The target is a VOC family protein from Chloroflexota.

Target sequence: MREDGMQVKGLTWLGLRTTQFEEMVKFFRDVMGMQPIRDDPEIAGFQLTNGTQLELYRPEEPFHAFFTTGPVVAFWVDDVDAARATMEAAGIEFIGPIQRAGKTRWNHFRAPDGTVFEILSRADEES

Starting nanobody sequence (both chains are numbered sequentially): QVQLVESGGGLVQAEGSLRLSCLVSGDVGYGYYLGWYRQAPGKQREFVARIYPYGFTYYADSVRGRFTISKDNSKKTLYLQMGSLQPEDTAVYYCRLESFDSYWGQGTQVTVSS

The predicted pose of the binder on its target:
Amino acid sequence: MREDGMQVKGLTWLGLRTTQFEEMVKFFRDVMGMQPIRDDPEIAGFQLTNGTQLELYRPEEPFHAFFTTGPVVAFWVDDVDAARATMEAAGIEFIGPIQRAGKTRWNHFRAPDGTVFEILSRADEES
Amino acid sequence: QVQLVESGGGLVQAEGSLRLSCLVSGDVGYGYYLGWYRQAPGKQREFVARIYPYGFTYYADSVRGRFTISKDNSKKTLYLQMGSLQPEDTAVYYCRLESFDSYWGQGTQVTVSS
């Protein structure tokens, strides 16, 4: 087990900003058969059977305007704070401050070729 | 743990105004979305408005220009100021906090009479 919070345990989320929002919603719902969990004017969401979530954003959705390099994948790590420190020491650029809600923490970053990705961690729920 | 408690619903006449509040408690930070949804009898729950980190907002077309979403970080409270209310705005209104996980309040009833 890595002690720097950097054990990558899987892929947990995928976000895609698209100019063809309605067509892509129909594709994931009707062709891919994914279960809808959010159907808002500017955000659509789907739940995969393994617990992974997929989200689609309309260009007018204001928070994810930096999703310009294709699908953004979230890597599930043990500790986002520690992982960010390690990655920054390795020269990785993070986008904005660490976000959190409840026990979930996440942060977007640019890989060395500029591709946007995300790291995400969840603290254990039960104490 | 995250909890959301709505208040401010009630009976109001058409063209009237009402302000809903949602008290957000627990260790939530502010890097998440807060929003309002509503559900009229016999209909599916629908999006009303969302406020994003850093204050960006988005509104359903049916309420744009009449409703205003806002928050007060010091009071950990989300607001929905509803103006020019019409009978079709009658619904149970729900506060939602969303990050990777989704949290909902219990709902507050808004009834707009003609």

All structures and binding changes described here come from a computational prediction of each variant's interface, and none is measured.

S99→T, in CDR3, is predicted to be neutral for binding. The serine rests against target W106, and threonine keeps that contact while also reaching target A101. The position appears to have room for an extra methyl group but to gain little from it, so the starting design remains the baseline.

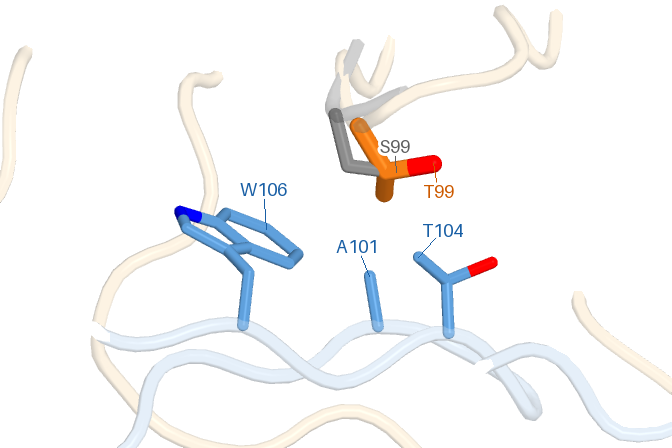
The S99→T substitution near target A101, T104 and W106, with the old side chain in gray, the new one in orange and target residues in blue. Only one of the repeated predictions is pictured each time, with dashes for its possible hydrogen bonds; the description keeps to bonds found in a majority of the models.

If P53→S and F100→H are made together, predicted binding goes up. In CDR2, serine gives up the proline's contact with target F63. In CDR3, F100 lies against target T12, W13, Q53, L120 and R122, with a backbone hydrogen bond to Q53. Histidine stays on W13 and L120, and exchanges the rest for packing on target W106 and E118 and a hydrogen bond to E118. Binder G29 also gains a backbone hydrogen bond with target R100. A polar ring plausibly suits a pocket that mixes aromatic walls with a carboxylate, although the effects of the two substitutions cannot be separated. Both enter the baseline.

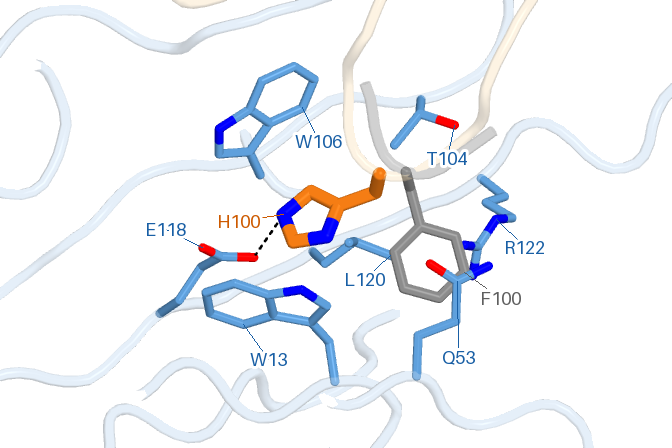
F100→H with target W13, Q53, T104, W106, E118, L120 and R122.

Next to the baseline, the variant with G31→N, Y58→L, E98→K and S102→R is predicted to bind better. In CDR3, E98 forms a salt bridge with target R38, whereas lysine lies along target I43 and pairs with E55. Arginine, replacing a serine with no stable contact, also pairs with E55 and rests on target I37. In CDR1, N31 retains a hydrogen bond to target Q99 and adds packing on F63, while L58 in CDR2 loosens the tyrosine's contact with target E42. Positive charge facing an acidic surface is a likely contributor, but no substitution is tested alone. All four are carried forward.

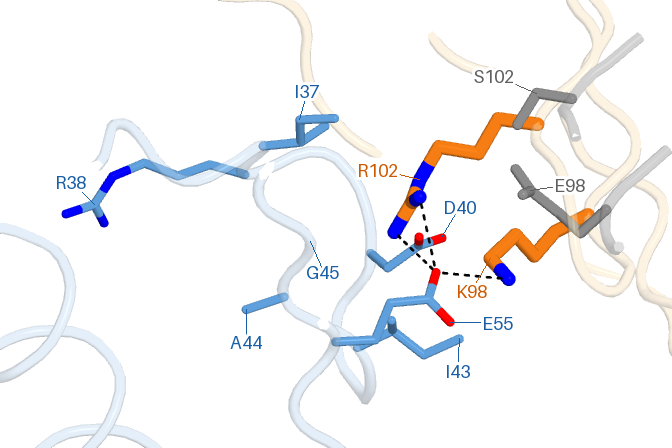
S102→R and E98→K among target I37, R38, D40, I43, A44, G45 and E55.

Once N31→Y and K98→Y are introduced, the modelled interaction weakens greatly. Y31 still touches target F63 and Q99 but loses the hydrogen bond to Q99. Y98 remains on target I43 and hydrogen-bonds to target E55 and Y57, yet cannot form the lysine's salt bridge. Binder W104 also leaves target D39. The result suggests that bulky neutral rings are poor replacements for these polar and charged side chains, and the baseline stands.

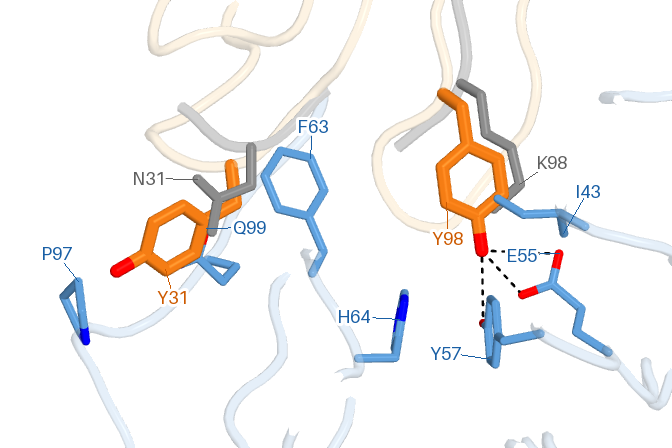
K98→Y and N31→Y with target I43, E55, Y57, F63, H64, P97 and Q99.

Introducing V28→Y and R96→K leaves predicted affinity about the same. Residue 28 in CDR1 only grazes target R100 and A101, whichever side chain it carries. In CDR3, lysine reproduces the arginine's salt bridges with target D39 and D40, which suggests that the charge matters more than the group bearing it. Neither substitution is kept.

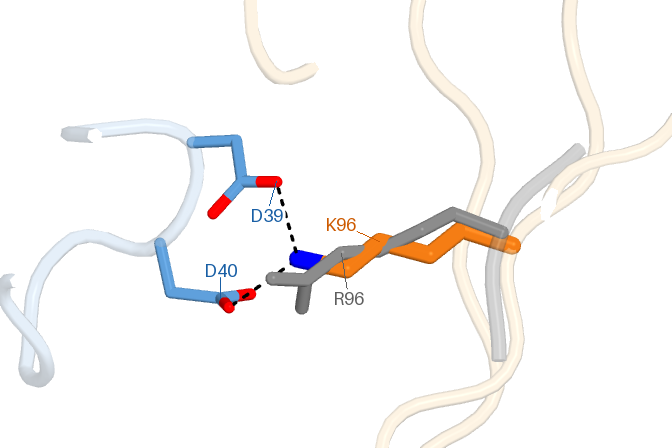
R96→K beside target D39 and D40.

For D27→F, N31→Y, Y52→F and D101→S together, the prediction is unfavorable. D27 in CDR1 has a salt bridge with target R100 and a backbone hydrogen bond with G102, whereas phenylalanine merely rests on target A101. D101 in CDR3 pairs with target R122 and hydrogen-bonds to T104, and serine holds neither. F52 in CDR2 loses the hydrogen bond to target E42 but packs on P62 and F63, while Y31 bonds to target Q99 through its backbone. Removing the partners of the target's arginines is a plausible cause, though not an isolated one. The variant is discarded.

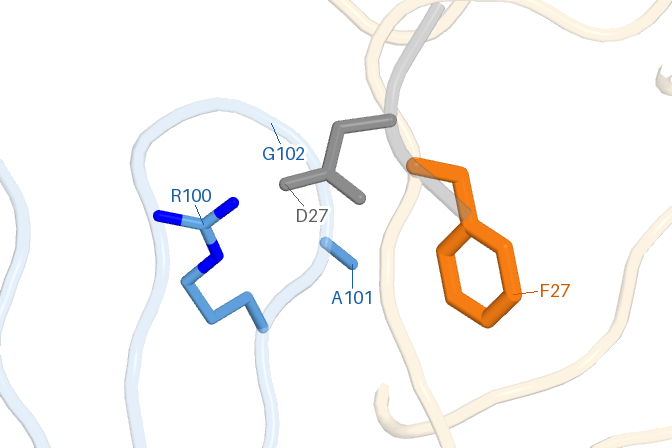
D27→F near target R100, A101 and G102.

The combination of Y33→D, L58→F and R102→K is predicted to be unfavorable for binding. Y33 in CDR1 packs against target I43, E61 and F63 and hydrogen-bonds to E61. Aspartate only brushes F63 and brings negative charge to an already acidic region. K102 abandons target I37 and E55 for D39 and D40, while binder R96 loses its bridge to D39, so the two cations may be competing. F58 gains contact with target E42, but the baseline is unchanged.

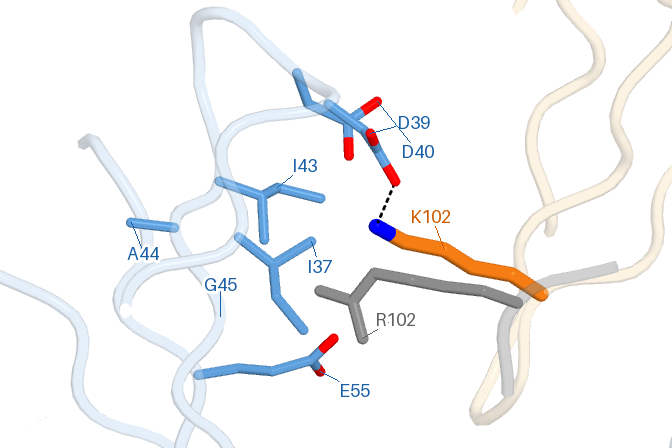
R102→K with target I37, D39, D40, I43, A44, G45 and E55.

With R50→Y, Y52→F and R96→H in place, predicted binding goes down. In CDR2, Y50 exchanges the arginine's salt bridge with target E42 for packing and a hydrogen bond at target D40. F52 lies on target P62 and F63 but cannot bond to E42. H96, shorter and mostly uncharged, loses the bridges to target D39 and D40. This acidic loop thus seems to be served poorly by neutral partners, and the variant is set aside.

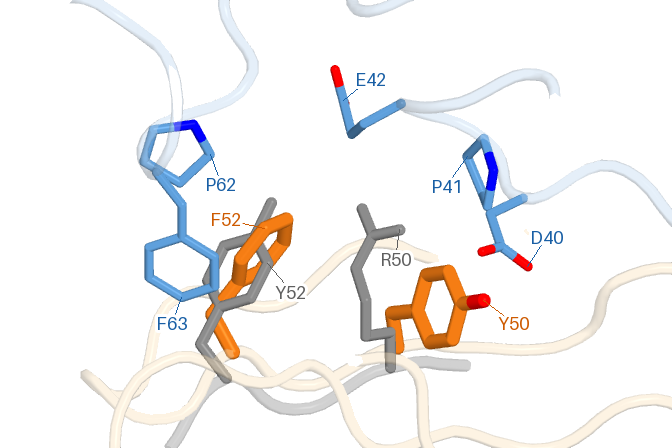
R50→Y and Y52→F facing target D40, P41, E42, P62 and F63.

Relative to the baseline, the variant with Y30→Q and R102→N is expected to bind worse. Residue 30 in CDR1 makes no lasting contact in either form. N102 hydrogen-bonds to target R38 but gives up the packing on I37 and the salt bridge with E55. Binder Y37, R96 and W104 each lose an interaction with target D39 as well. The contacts point to R102 as a support for the surrounding network, although an indirect effect of residue 30 is possible. Neither change is retained.

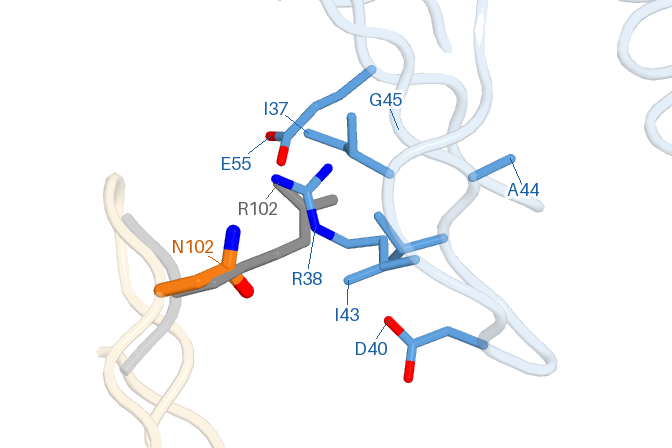
R102→N with target I37, R38, D40, I43, A44, G45 and E55.

Once G29→D, N31→I, Y33→V and H100→I are introduced, the predicted interaction weakens sharply. No reliable bound arrangement emerges, so only the former contacts can guide interpretation. Isoleucine side chains cannot supply the hydrogen bonds from N31 to target Q99 or from H100 to target E118. Valine lacks the reach of Y33, and aspartate restricts a flexible glycine position. Any of these could contribute, and the baseline stays.

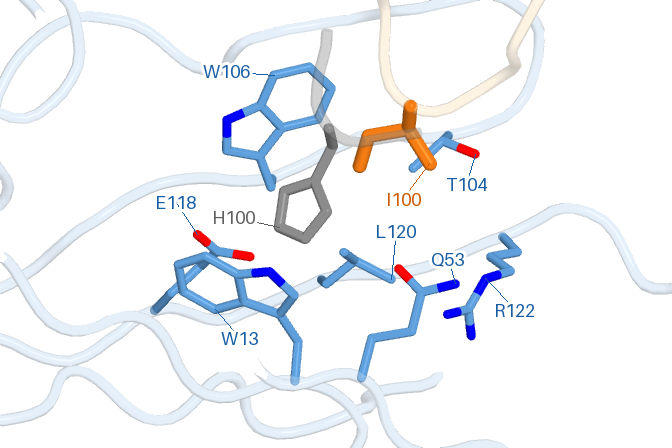
H100→I with target W13, Q53, T104, W106, E118, L120 and R122.

Introducing G29→V alone lowers predicted affinity. The glycine scarcely meets target R100 in the baseline, whereas valine packs on it and forms a backbone hydrogen bond. The rest of CDR1 shifts, however: binder Y32 engages target F63 and H64, N31 loses target F63 and Q99, and Y33 leaves target I43. A local gain appears to cost the loop its better placement, so glycine is kept.

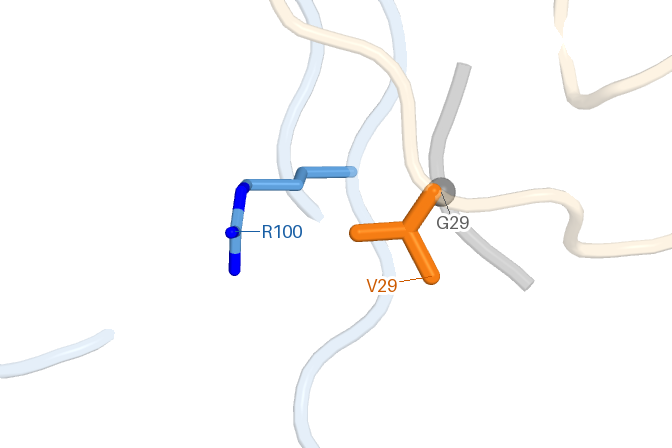
G29→V beside target R100.

For Y30→L, Y32→N, Y33→R and R50→Y, the computed effect is strongly unfavorable. The complex cannot be modelled with confidence. Y30 and Y32 have little direct contact in the baseline, but Y33 covers target I43, E61 and F63, and R50 rests on target P41 and pairs with E42. Losing these interactions, or reshaping CDR1 by removing its rings, may account for the result. The variant is dropped.

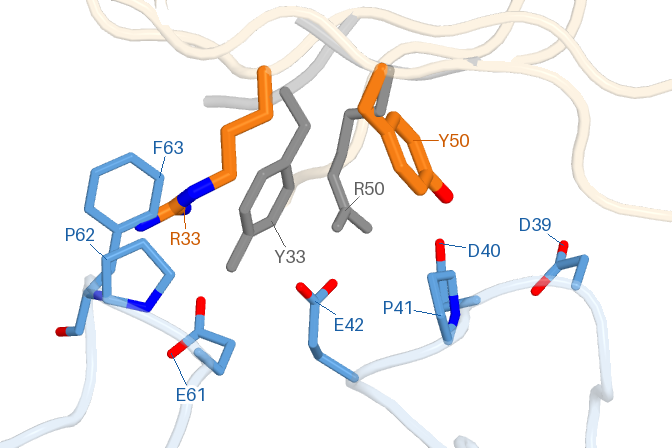
Y33→R and R50→Y, laid onto the earlier design's pose, with target D39, D40, P41, E42, E61, P62 and F63.

The pair Y52→W and S99→R is predicted to be highly unfavorable for binding. Again there is no dependable pose. Y52 sits between target E42 and P62, and S99 lies lightly against target A101 and W106. Both replacements are larger, so crowding is a reasonable but unconfirmed explanation. The baseline is unchanged.

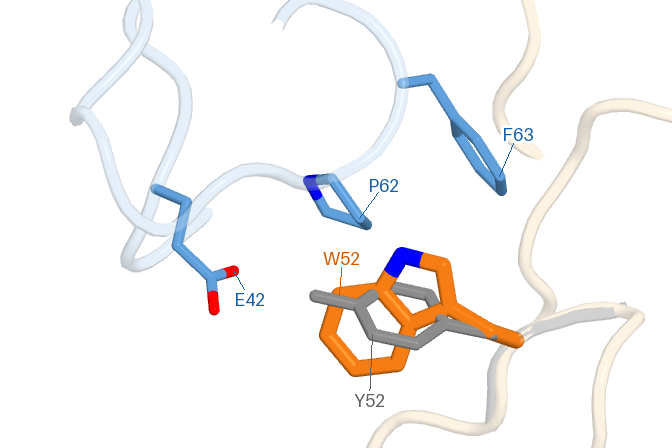
Y52→W, laid onto the earlier design's pose, near target E42, P62 and F63.

If Y32→R and R96→N are made, predicted binding falls steeply. With no trustworthy pose, the new contacts are unknown. Y32 only skims target F63, whereas R96 bridges target D39 and D40, which asparagine cannot do by charge. This agrees with the earlier tolerance of lysine and the decline in the histidine variant, though R32 may share responsibility. Neither is adopted.

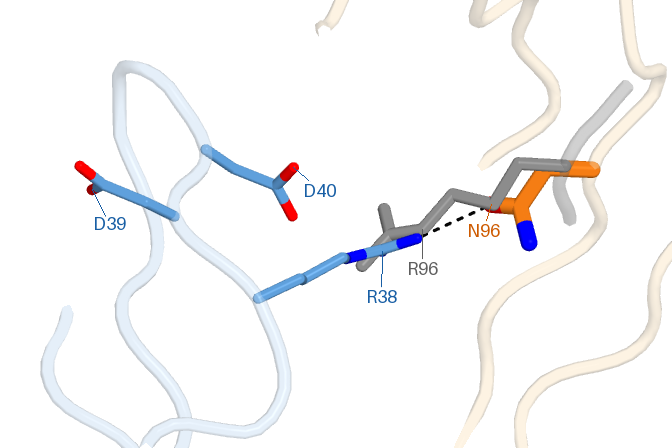
R96→N near target R38, D39 and D40.

Next to the baseline, the variant with V28→I, Y33→F and S99→T is predicted to bind better. I28 remains marginal to target R100 and A101, and T99 settles against A101. F33 keeps target I43 and gains D40, but loses the tyrosine's contacts with E61 and F63, including the hydrogen bond. These contacts do not clearly explain the gain, and S99→T was neutral alone in the starting design. They do suggest that the hydroxyl at position 33 is dispensable. All three substitutions join the baseline.

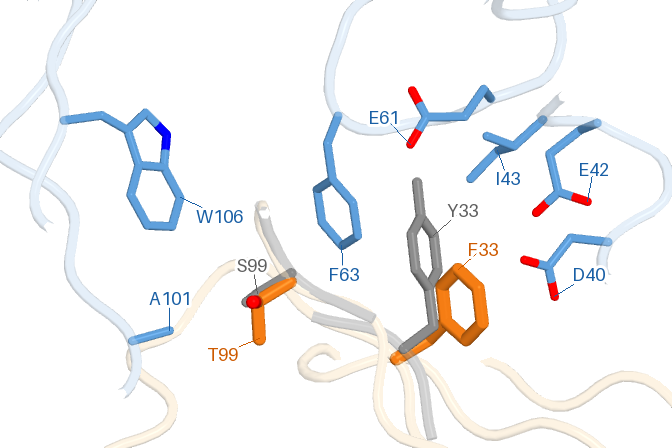
Y33→F and S99→T with target D40, E42, I43, E61, F63, A101 and W106.

Once Y52→V is introduced, the modelled interaction strengthens. Valine gives up the hydrogen bond to target E42 but preserves packing on P62 and F63. Binder F33 now extends onto target E61, P62 and F63, although binder R50 loses a bridge to target D40 and Y54 leaves P62. The smaller side chain probably lets the neighboring ring settle against this loop, consistent with the poor showing of the variants bearing phenylalanine or tryptophan here. The substitution is retained.

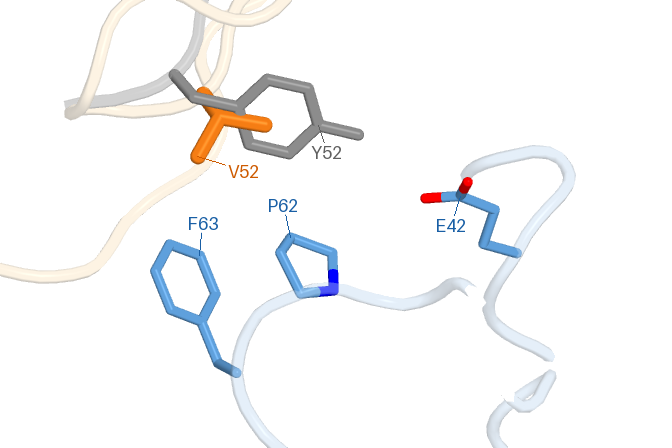
Y52→V with target E42, P62 and F63.

This variant is the best overall, with a confidently modelled interface and far better predicted binding than the starting design. It carries V28→I, G31→N, Y33→F, Y52→V, P53→S, Y58→L, E98→K, S99→T, F100→H and S102→R.

Final sequence: QVQLVESGGGLVQAEGSLRLSCLVSGDIGYNYFLGWYRQAPGKQREFVARIVSYGFTLYADSVRGRFTISKDNSKKTLYLQMGSLQPEDTAVYYCRLKTHDRYWGQGTQVTVSS

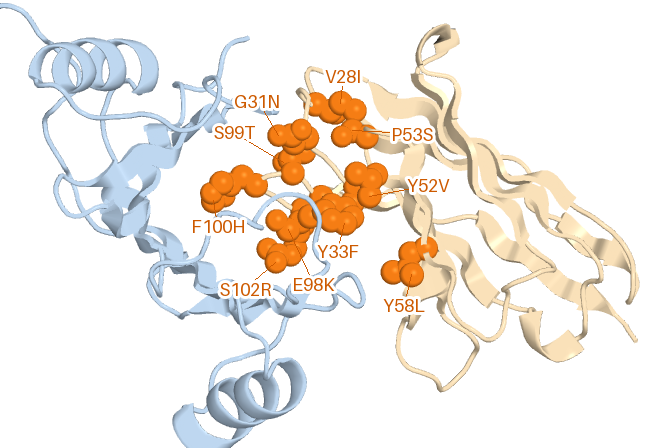
The whole final complex, with the target in pale blue, the binder in pale orange and the side chains that differ from the start as orange spheres.

Taken together, the predictions favor a binder that matches the target's charges locally. Target D39, D40, E42 and E55 are met by positive side chains at binder positions 50, 96, 98 and 102, with either arginine or lysine acceptable at 96 and arginine apparently preferred at 102. Target R100 and R122 are met by binder D27 and D101. The target pocket of W13, W106, L120 and E118 suits a ring that can hydrogen-bond, as binder H100 does, and target Q99 finds a polar partner in binder N31. Target I43, P62 and F63 favor an aromatic ring at binder position 33 beside a compact hydrophobic residue at 52, while framework Y37 and F47 cover target D39 to P41.

The predictions disfavor neutralizing the charged positions, replacing the glycine at 29, removing the ring at 33, and placing bulky residues at 31, 52 or 99. Only the preferences for glycine over valine at 29 and valine over tyrosine at 52 rest on single substitutions, and the others are inferred from changes made in combination.